Side chain choices in a minibinder against the PCI domain of COP9 signalosome subunit 1

Target, from Schizosaccharomyces pombe: DYEEALAHFLKVETDTSDGIITKTDISVYISLCALACWDHKRLIQELERNEEFNALSDLDPSLRRCLQAKCNRKYSLLLDTLQQNAQDYSLDMYLAPQLTNLFSLIRERSLLDYLIPYSALPFSKIAVDFHIDENFIEKNLLEIIEAKKLNGKVDSLQKRVYIEPSSE

Starting binder, 63 residues: QNFLEEFKKYFNEKLQELREEFREILGEGDIDELEKFLDKFLKFIKEFFKKFEEAYEEEKKNQ

Here is the predicted structure of the unmutated complex.
């Protein structure tokens, strides 16, 4: 049983005096990866079906809440929680150099998932739903369109984005 | 006794390799590589814990 194996390994890790908290590192890495790379449909499927992922991600309650928030399309809660935890992640020498990039990837994935049901949307609505300034939203959208990750265009005068239906 | 320390040592060495790979992938920002990395990481963890549990149960029989 995977959960029993995990529990046995964590007990051995705790009982040894070296004090390395590998369980937290595992949970943090897989949860942050999932937030960045899994689209909304995949995230729901994995949270429903993948017992191993759930057992590992449960080791970090804050990131588990982030996974649930993204699953429920609560993007402001997701991004605010990540930012609140950023200082802790900055202590990890493997995460710290790329933390800004990682958060940008998570935000980008979230924007792509958020925009799926829309053909047009004002920046103000996105800004409210993400708790992000409208100018920053415009910048992010332009970057995503320029990278060809979103088939759309930005109207800077009307402060709206227009999204064309395409495969994604 | 000693097998547990060997498993812990192996796990930590492999985890460090994965952490370094993760940092490199994040630096490039390639989502496809990040997804492949996550699949690889989860597969490693699953296979490691399976082997660890088998060894743990075998050692328990010897006590």
């Amino acid at each position: 049983d995977y959960e029993e194996a995990l529990a046995h390994f964590l007990k051995v890790e705790t009982d040894t005096s070296d004090g390395i908290i590998t369980k937290t590192d595992i949970s943090v890495y897989i949860s942050l990866c999932a937030l960045a790379c899994w689209d909304h449909k995949r995230l729901i499927q994995e949270l429903e079906r993948n017992e191993e992922f759930n057992a590992l991600s449960d080791l970090d309650p804050s990131l588990r809440r982030c996974l649930q928030a993204k699953c429920n399309r609560k993007y402001s809660l997701l991004l605010d929680t990540l930012q609140q935890n950023a200082q802790d992640y900055s202590l990890d020498m493997y995460l710290a150099p790329q933390l800004t990039n990682l958060f940008s990837l998570i935000r980008e994935r979230s924007l792509l998932d958020y925009l799926i049901p829309y053909s047009a949307l004002p920046f103000s609505k996105i800004a409210v739903d993400f708790h992000i300034d409208e100018n920053f939203i415009e910048k992010n959208l332009l970057e995503i369109i320029e990278a060809k990750k979103l088939n759309g265009k930005v109207d800077s005068l009307q402060k709206r984005v227009y999204i064309e239906p395409s495969s994604e | 006794q000693n097998f547990l320390e060997e498993f812990k040592k192996y796990f930590n060495e492999k985890l460090q390799e994965l952490r370094e790979e993760f940092r490199e992938i994040l630096g490039e920002g390639d989502i496809d590589e990040l997804e492949k990395f996550l699949d690889k990481f989860l597969k490693f963890i699953k296979e490691f814990f399976k082997k660890f549990e088998e060894a743990y149960e075998e050692e328990k029989k010897n006590q």

The binder lays two helices across a mostly helical face of this PCI domain. Helix 1 runs past target F9, I26, Y29 and Y94 toward L102. Helix 2 returns over target C37, C33, I30, F53 and L56, ending near A5 and H8. Target D25, R42 and E52 provide salt bridges around this largely hydrophobic surface. All structures and changes in binding described here come from computation, with nothing measured.

Each design makes substitutions in the reference, meaning the best binder so far, and is compared with it.

1. Following E5→Y and F11→Y in helix 1, the binder is predicted to bind more weakly. Position 5 has no stable target contact with either side chain. At position 11, tyrosine still meets target F9 and I26 but loses T22, and binder K46 loses its salt bridge to target E52. The added hydroxyl may suit this nonpolar patch poorly, though the pair doesn't isolate that. The starting binder remains the reference.

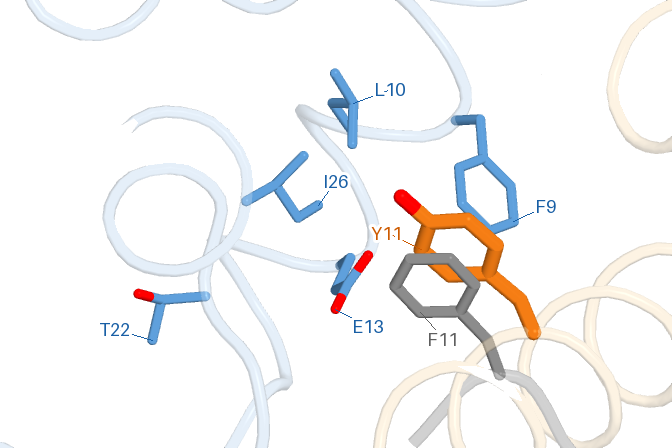
F11→Y, with the old side chain in gray, the new one in orange, and target F9, L10, E13, T22 and I26 in blue. Here and below, any dashes link polar atoms that lie close in one sampled model; the text follows the consensus of the predictions, so the two can differ.

2. If R23→N in helix 1 and L34→M in helix 2 are made, predicted binding is comparable. Asparagine rests against target Y94 as arginine does. Methionine keeps target C33 and trades C37 for A36 and L105, so a flexible hydrophobic chain seems an adequate stand-in for leucine. Neither substitution is kept.

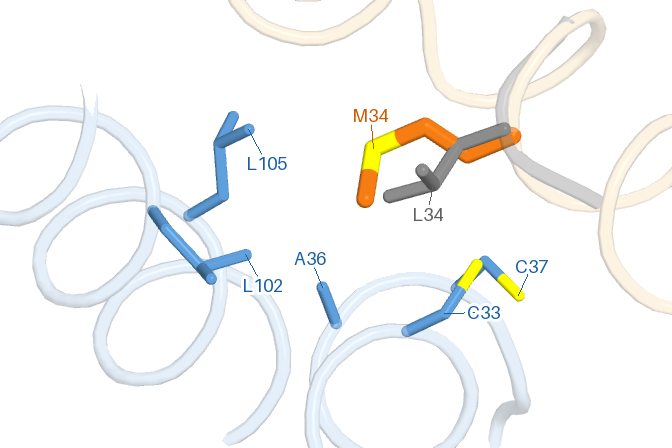
L34→M beside target C33, A36, C37, L102 and L105.

3. Here's what L26→A and E53→K do to this binder: they leave predicted affinity about unchanged. In helix 1, leucine contacts target Q98 and L102 and makes a backbone hydrogen bond to N101, while alanine only grazes Q98. In helix 2, lysine trades target A5 and H8 for Y2 and removes a negative charge near target E4. The effects may be small or may cancel, and the reference stays.

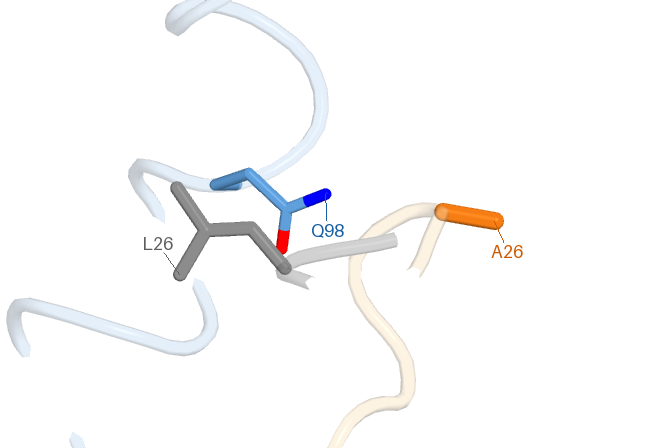
L26→A near target Q98, with the old binder overlaid on the new pose.

4. Now, when it comes to L15→Q in helix 1 and L34→T in helix 2, predicted binding gets much worse. In the reference, binder L15 touches target T22, and binder L34 covers target C33 and C37. The variant cannot be placed reliably, so its contacts are unknown. Making two hydrophobic contacts polar is a plausible cause, and both substitutions are dropped.

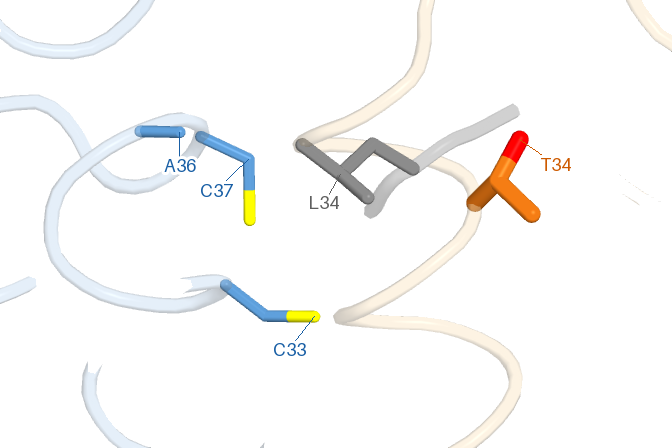
L34→T near target C33, A36 and C37, with the variant overlaid on the earlier design's pose.

5. The binder with R19→F and L42→R is predicted to underperform the reference by a wide margin. Binder R19, in helix 1, normally lies along target Y29 and Y94 and pairs with D25. Binder L42, in helix 2, sits against target I30 and F53. No dependable binding mode emerges, perhaps because one site loses its polar group while a hydrophobic one receives a charge. The pair is discarded.

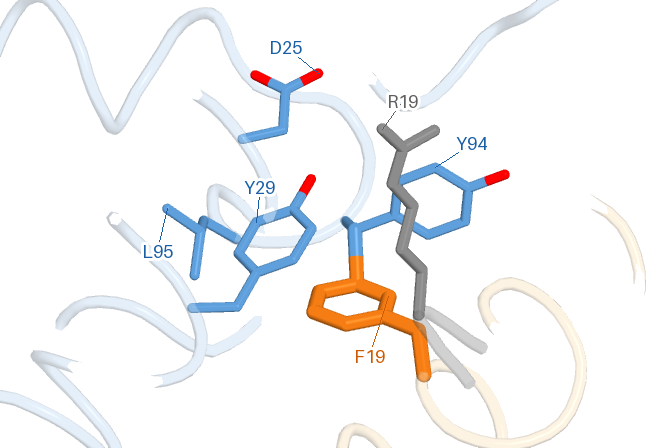
R19→F among target D25, Y29, Y94 and L95.

6. L15→A with L38→E yields a binder expected to grip the target far less firmly than the reference. Binder L15 contacts target T22, while L38, in helix 2, nestles among target I30, C33, A34 and W38. The new complex is too uncertain to read, but burying a carboxylate in that nonpolar group would probably be costly. Neither change carries forward.

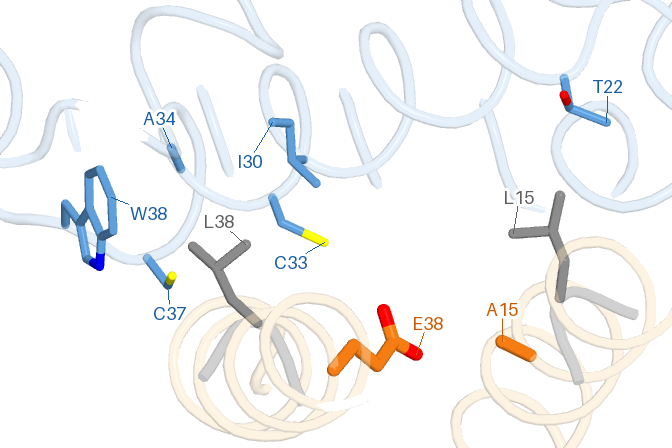
L38→E and L15→A with target T22, I30, C33, A34, C37 and W38, the variant overlaid on the earlier design's pose.

7. Following L15→A and F49→M, the binder is predicted to bind more strongly. Position 15 moves from target T22 to I21. In helix 2, methionine keeps phenylalanine's contacts with target Y2, L6 and F9 and adds A5. Binder R19 and E20 also gain hydrogen bonds to target Y29 and Y94, respectively. Less bulk may let the helices settle differently, though neither substitution can take sole credit. Since alanine is acceptable here, L38→E looks the likelier problem in design 6. This becomes the reference.

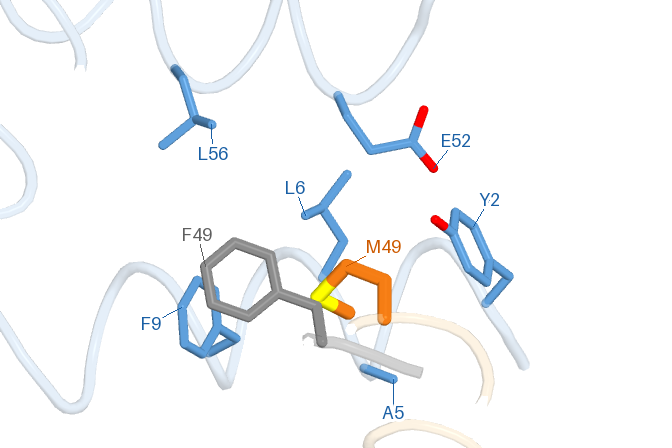
F49→M beside target Y2, A5, L6, F9, E52 and L56.

8. If N12→I in helix 1 and F48→L in helix 2 are made, binding is expected to be poorer. Asparagine only brushes target I21, whereas isoleucine reaches T14 and I20. Leucine still meets target F9, but binder Q16 loses its hydrogen bond to target Y94. Giving up an aromatic partner for target F9 may outweigh the new loop contacts. The reference is unchanged.

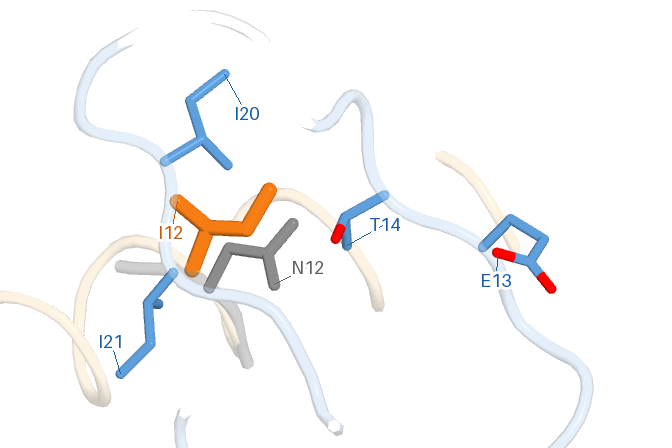
N12→I next to target E13, T14, I20 and I21.

9. Here's what L26→I and L38→M do: they lower predicted affinity. Isoleucine retains target Q98 and L102 and adds a backbone hydrogen bond to N101. Methionine keeps target I30, C33, A34 and W38 and extends to C37 and F53. Binder R19 loses its hydrogen bond to target Y29, but otherwise the contacts don't explain the decline. Touching more residues need not mean fitting better, and both substitutions are dropped.

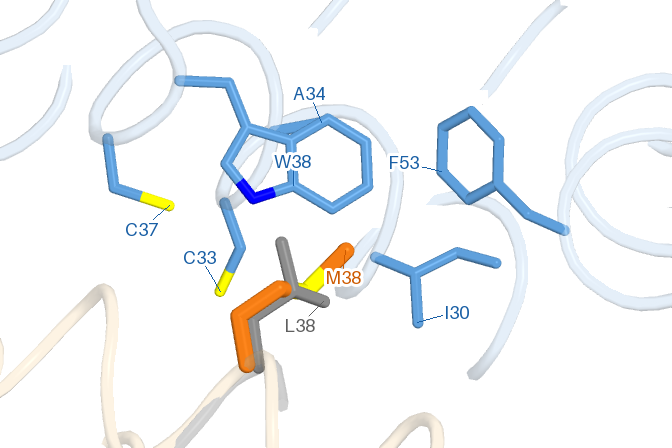
L38→M among target I30, C33, A34, C37, W38 and F53.

10. When it comes to L34→R and E35→Q in helix 2, modelled binding gets much worse. In the reference, binder L34 lies against target C33, while binder E35 touches target C37 and pairs with R42. The variant has no trustworthy placement. Putting a charge on a nonpolar patch while removing the neighboring salt bridge could account for that. Neither is kept.

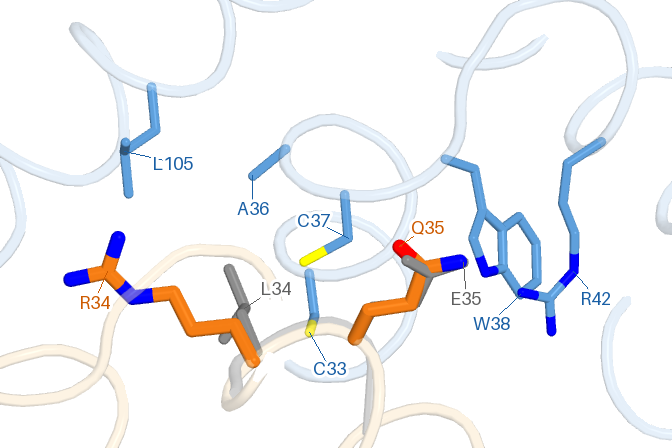
L34→R and E35→Q with target C33, A36, C37, W38, R42 and L105.

11. The binder with N12→T and L42→E underperforms the reference in predicted binding. Position 12 stays marginal, skimming target I20 instead of I21. Binder L42 sits against target W38 and F53, whereas glutamate only grazes I30, N50, F53 and L56. Together with design 5, this suggests that the aromatic patch dislikes either charge, although both designs carry another substitution. The reference stands.

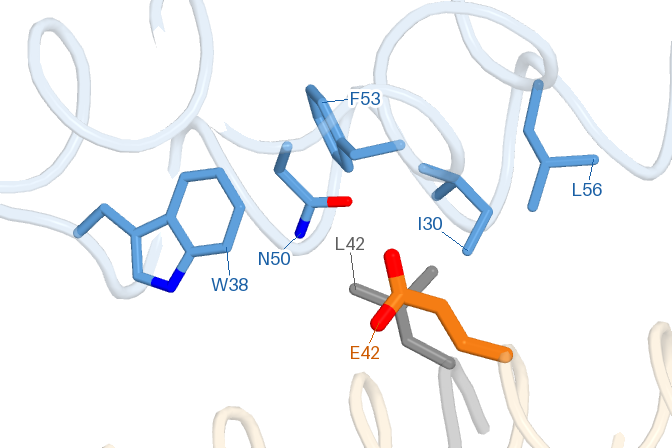
L42→E near target I30, W38, N50, F53 and L56.

12. A15→L with L26→M yields a binder predicted to grip the target about as firmly as the reference. The restored leucine touches target I21, as alanine does. Methionine keeps target Q98 and L102 and adds N101 and L105, while binder E20 loses its hydrogen bond to target Y94. Position 15 appears to accept either nonpolar size. Design 7 remains the reference.

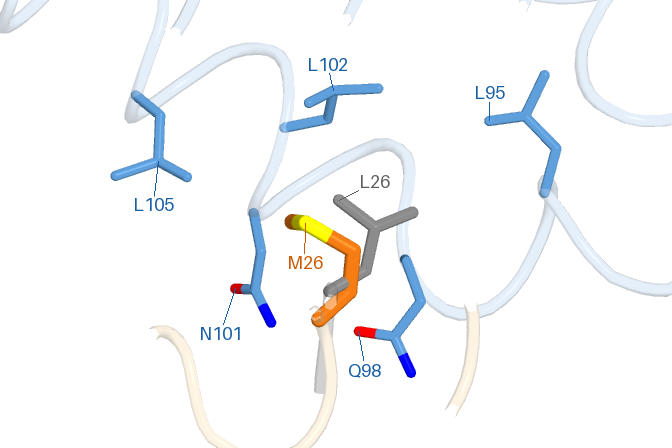
L26→M beside target L95, Q98, N101, L102 and L105.

13. Following F11→V and R23→D in helix 1, the binder is expected to bind far more weakly. Binder F11 normally spans target F9 and I26, and binder R23 leans on target Y94. No reliable complex is available for the variant. Valine may be too short to span that gap, and aspartate may cover a tyrosine ring poorly. Both are discarded.

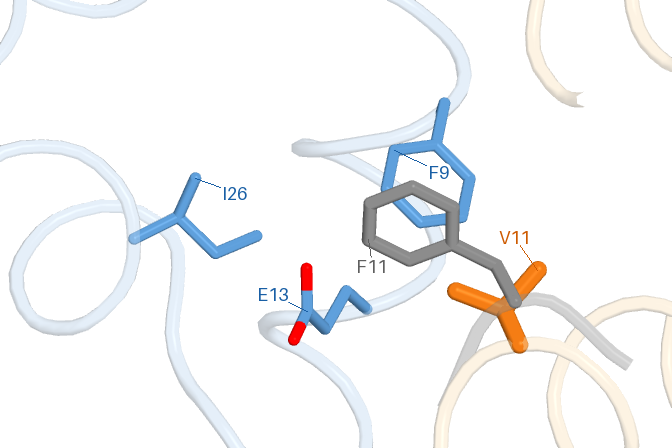
F11→V with target F9, E13 and I26.

14. If N12→I and Q16→K are made in helix 1, computed binding is comparable. Isoleucine replaces a glancing contact at target I21 with a firmer one at I20. Lysine meets target I21, giving up glutamine's contact with I20 and hydrogen bond to Y94. Binder R19 loses its salt bridge to target D25 and hydrogen bond to Y29, so neither seems indispensable. The tolerance of N12→I also points toward F48→L as the liability in design 8. The reference stays.

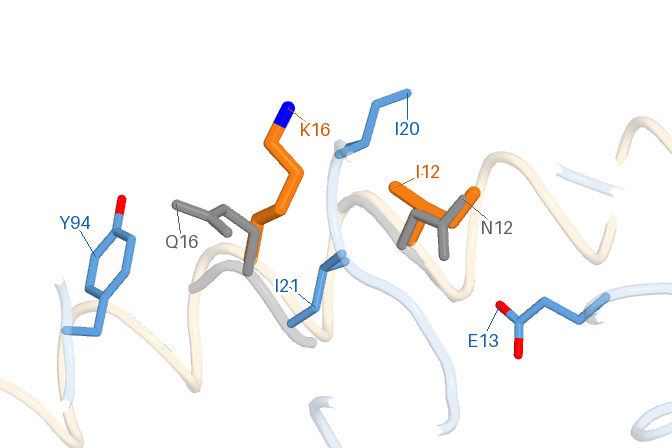
Q16→K and N12→I near target E13, I20, I21 and Y94.

15. Here's what I45→A and F52→T in helix 2 do: they sharply lower predicted affinity. Isoleucine contacts target E52 and L56, while alanine scarcely reaches L56. Threonine keeps target H8 and F9 but loses phenylalanine's contact with A5, and binder E53 and Y56 also lose contacts near the target's N-terminus. Shrinking both side chains probably leaves this stretch underfilled. Neither is kept.

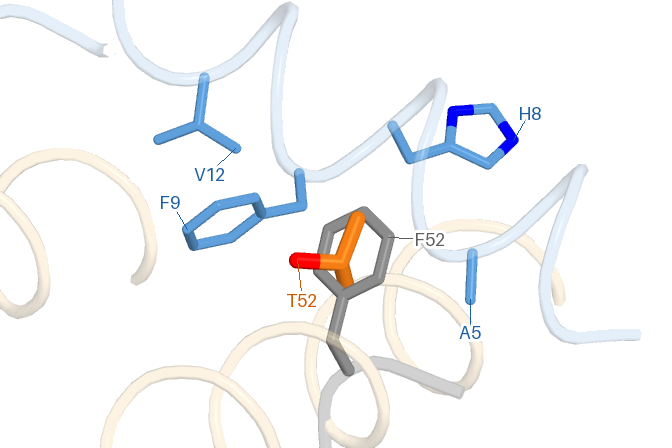
F52→T beside target A5, H8, F9 and V12.

16. Now, with L4→F and R19→D in helix 1, predicted binding gets worse. Phenylalanine keeps target V12 and adds H8. Aspartate still touches target Y29 and Y94 and hydrogen bonds to Y29, but lacks arginine's links to target I20, I21 and D25. Shorter reach and a negative charge near target D25 may both contribute. The pair is dropped.

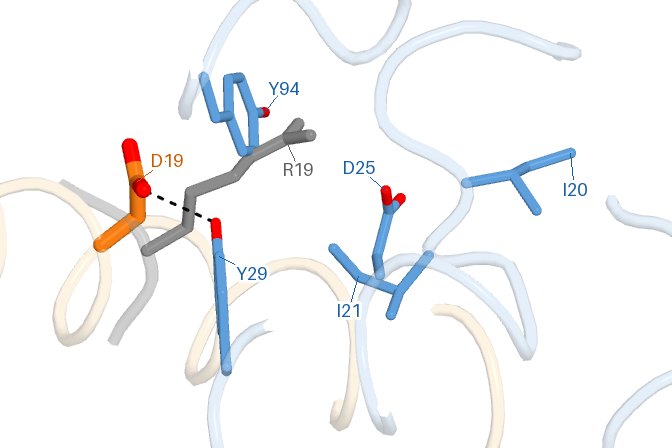
R19→D among target I20, I21, D25, Y29 and Y94.

17. The binder with K8→E in helix 1 and F37→W in helix 2 is predicted to outbind the reference. Lysine makes only slight contact with target E13, whereas glutamate lies against target F9 and V12 and forms a salt bridge with K23. Tryptophan settles onto target C33, which phenylalanine only skims in the reference. Better charge matching and fuller packing are both plausible, and their shares can't be separated. Both substitutions enter the reference.

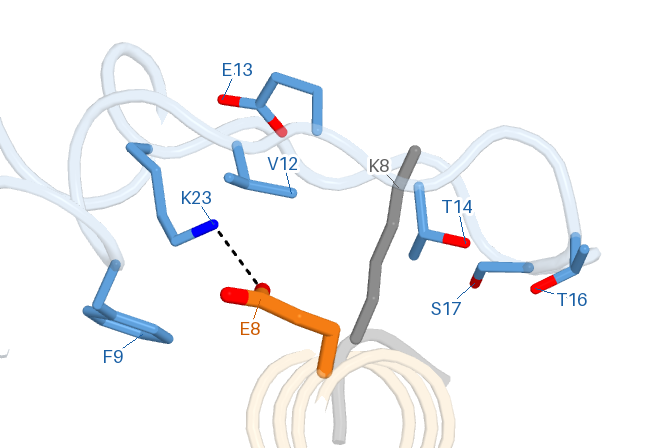
K8→E with target F9, V12, E13, T14, T16, S17 and K23.

18. L34→F with F52→Y yields a binder expected to grip the target far less firmly than the reference. Position 34 spreads from target C33 to A36, C37, L102 and L105, while tyrosine keeps target A5 and F9 but loses H8. In helix 1, binder E8 loses its salt bridge to target K23, and binder A15 loses target I21. Extra bulk on helix 2 may shift the whole binder. Neither substitution is kept.

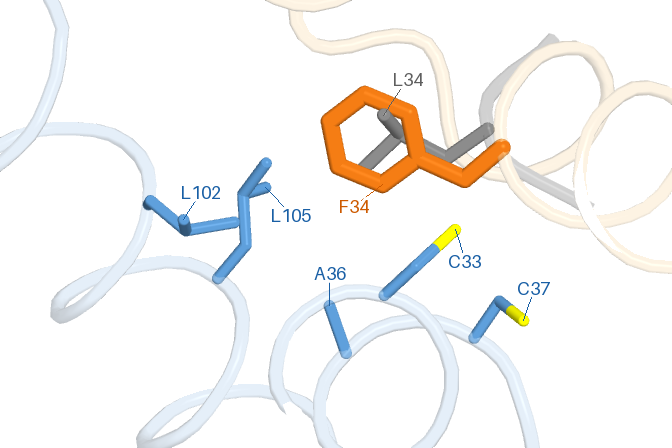
L34→F beside target C33, A36, C37, L102 and L105.

The best binder overall is design 17, which carries K8→E, L15→A, F37→W and F49→M and is predicted to bind far better than the starting one.

Final sequence: QNFLEEFEKYFNEKAQELREEFREILGEGDIDELEKWLDKFLKFIKEFMKKFEEAYEEEKKNQ

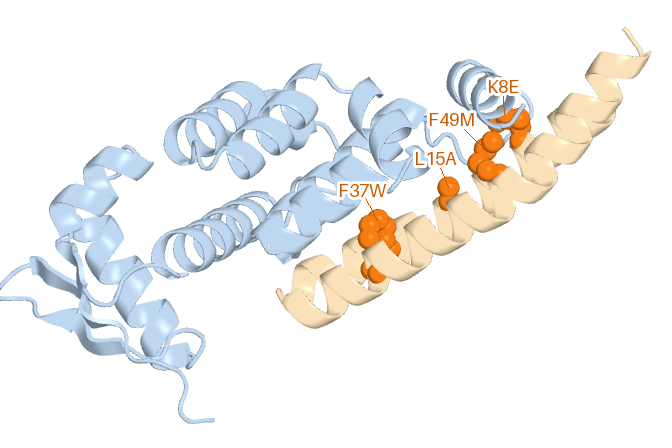
The whole final complex, with the target in pale blue, the binder in pale orange, and side chains that differ from the start as orange spheres.

So what does this target want? Because substitutions come in pairs, preferences at single positions are inferences. The predictions favor a continuous hydrophobic stripe on binder helix 2: leucine or methionine at 34 and tryptophan at 37 over target C33, leucines at 38 and 42 against target I30, W38 and F53, and isoleucine at 45 against target L56. Around target F9, they favor binder phenylalanines at 11, 48 and 52, with a flexible methionine at 49.

Along the edges, they favor complementary charges: binder E8 with target K23, binder E35 and D39 with target R42, and binder K46 with target E52. Arginine suits binder position 19, where it can lie along target Y29 and Y94 and also reach D25. Binder positions 12, 16 and 26 look more forgiving, and 15 accepts alanine or leucine.

The predictions disfavor charges at binder positions 34, 38 and 42, smaller side chains at 11, 45, 48 and 52, and added hydroxyls on the rings at 11 and 52. Threonine or a rigid aromatic ring at 34 also looks risky, even though the ring touches more of the target.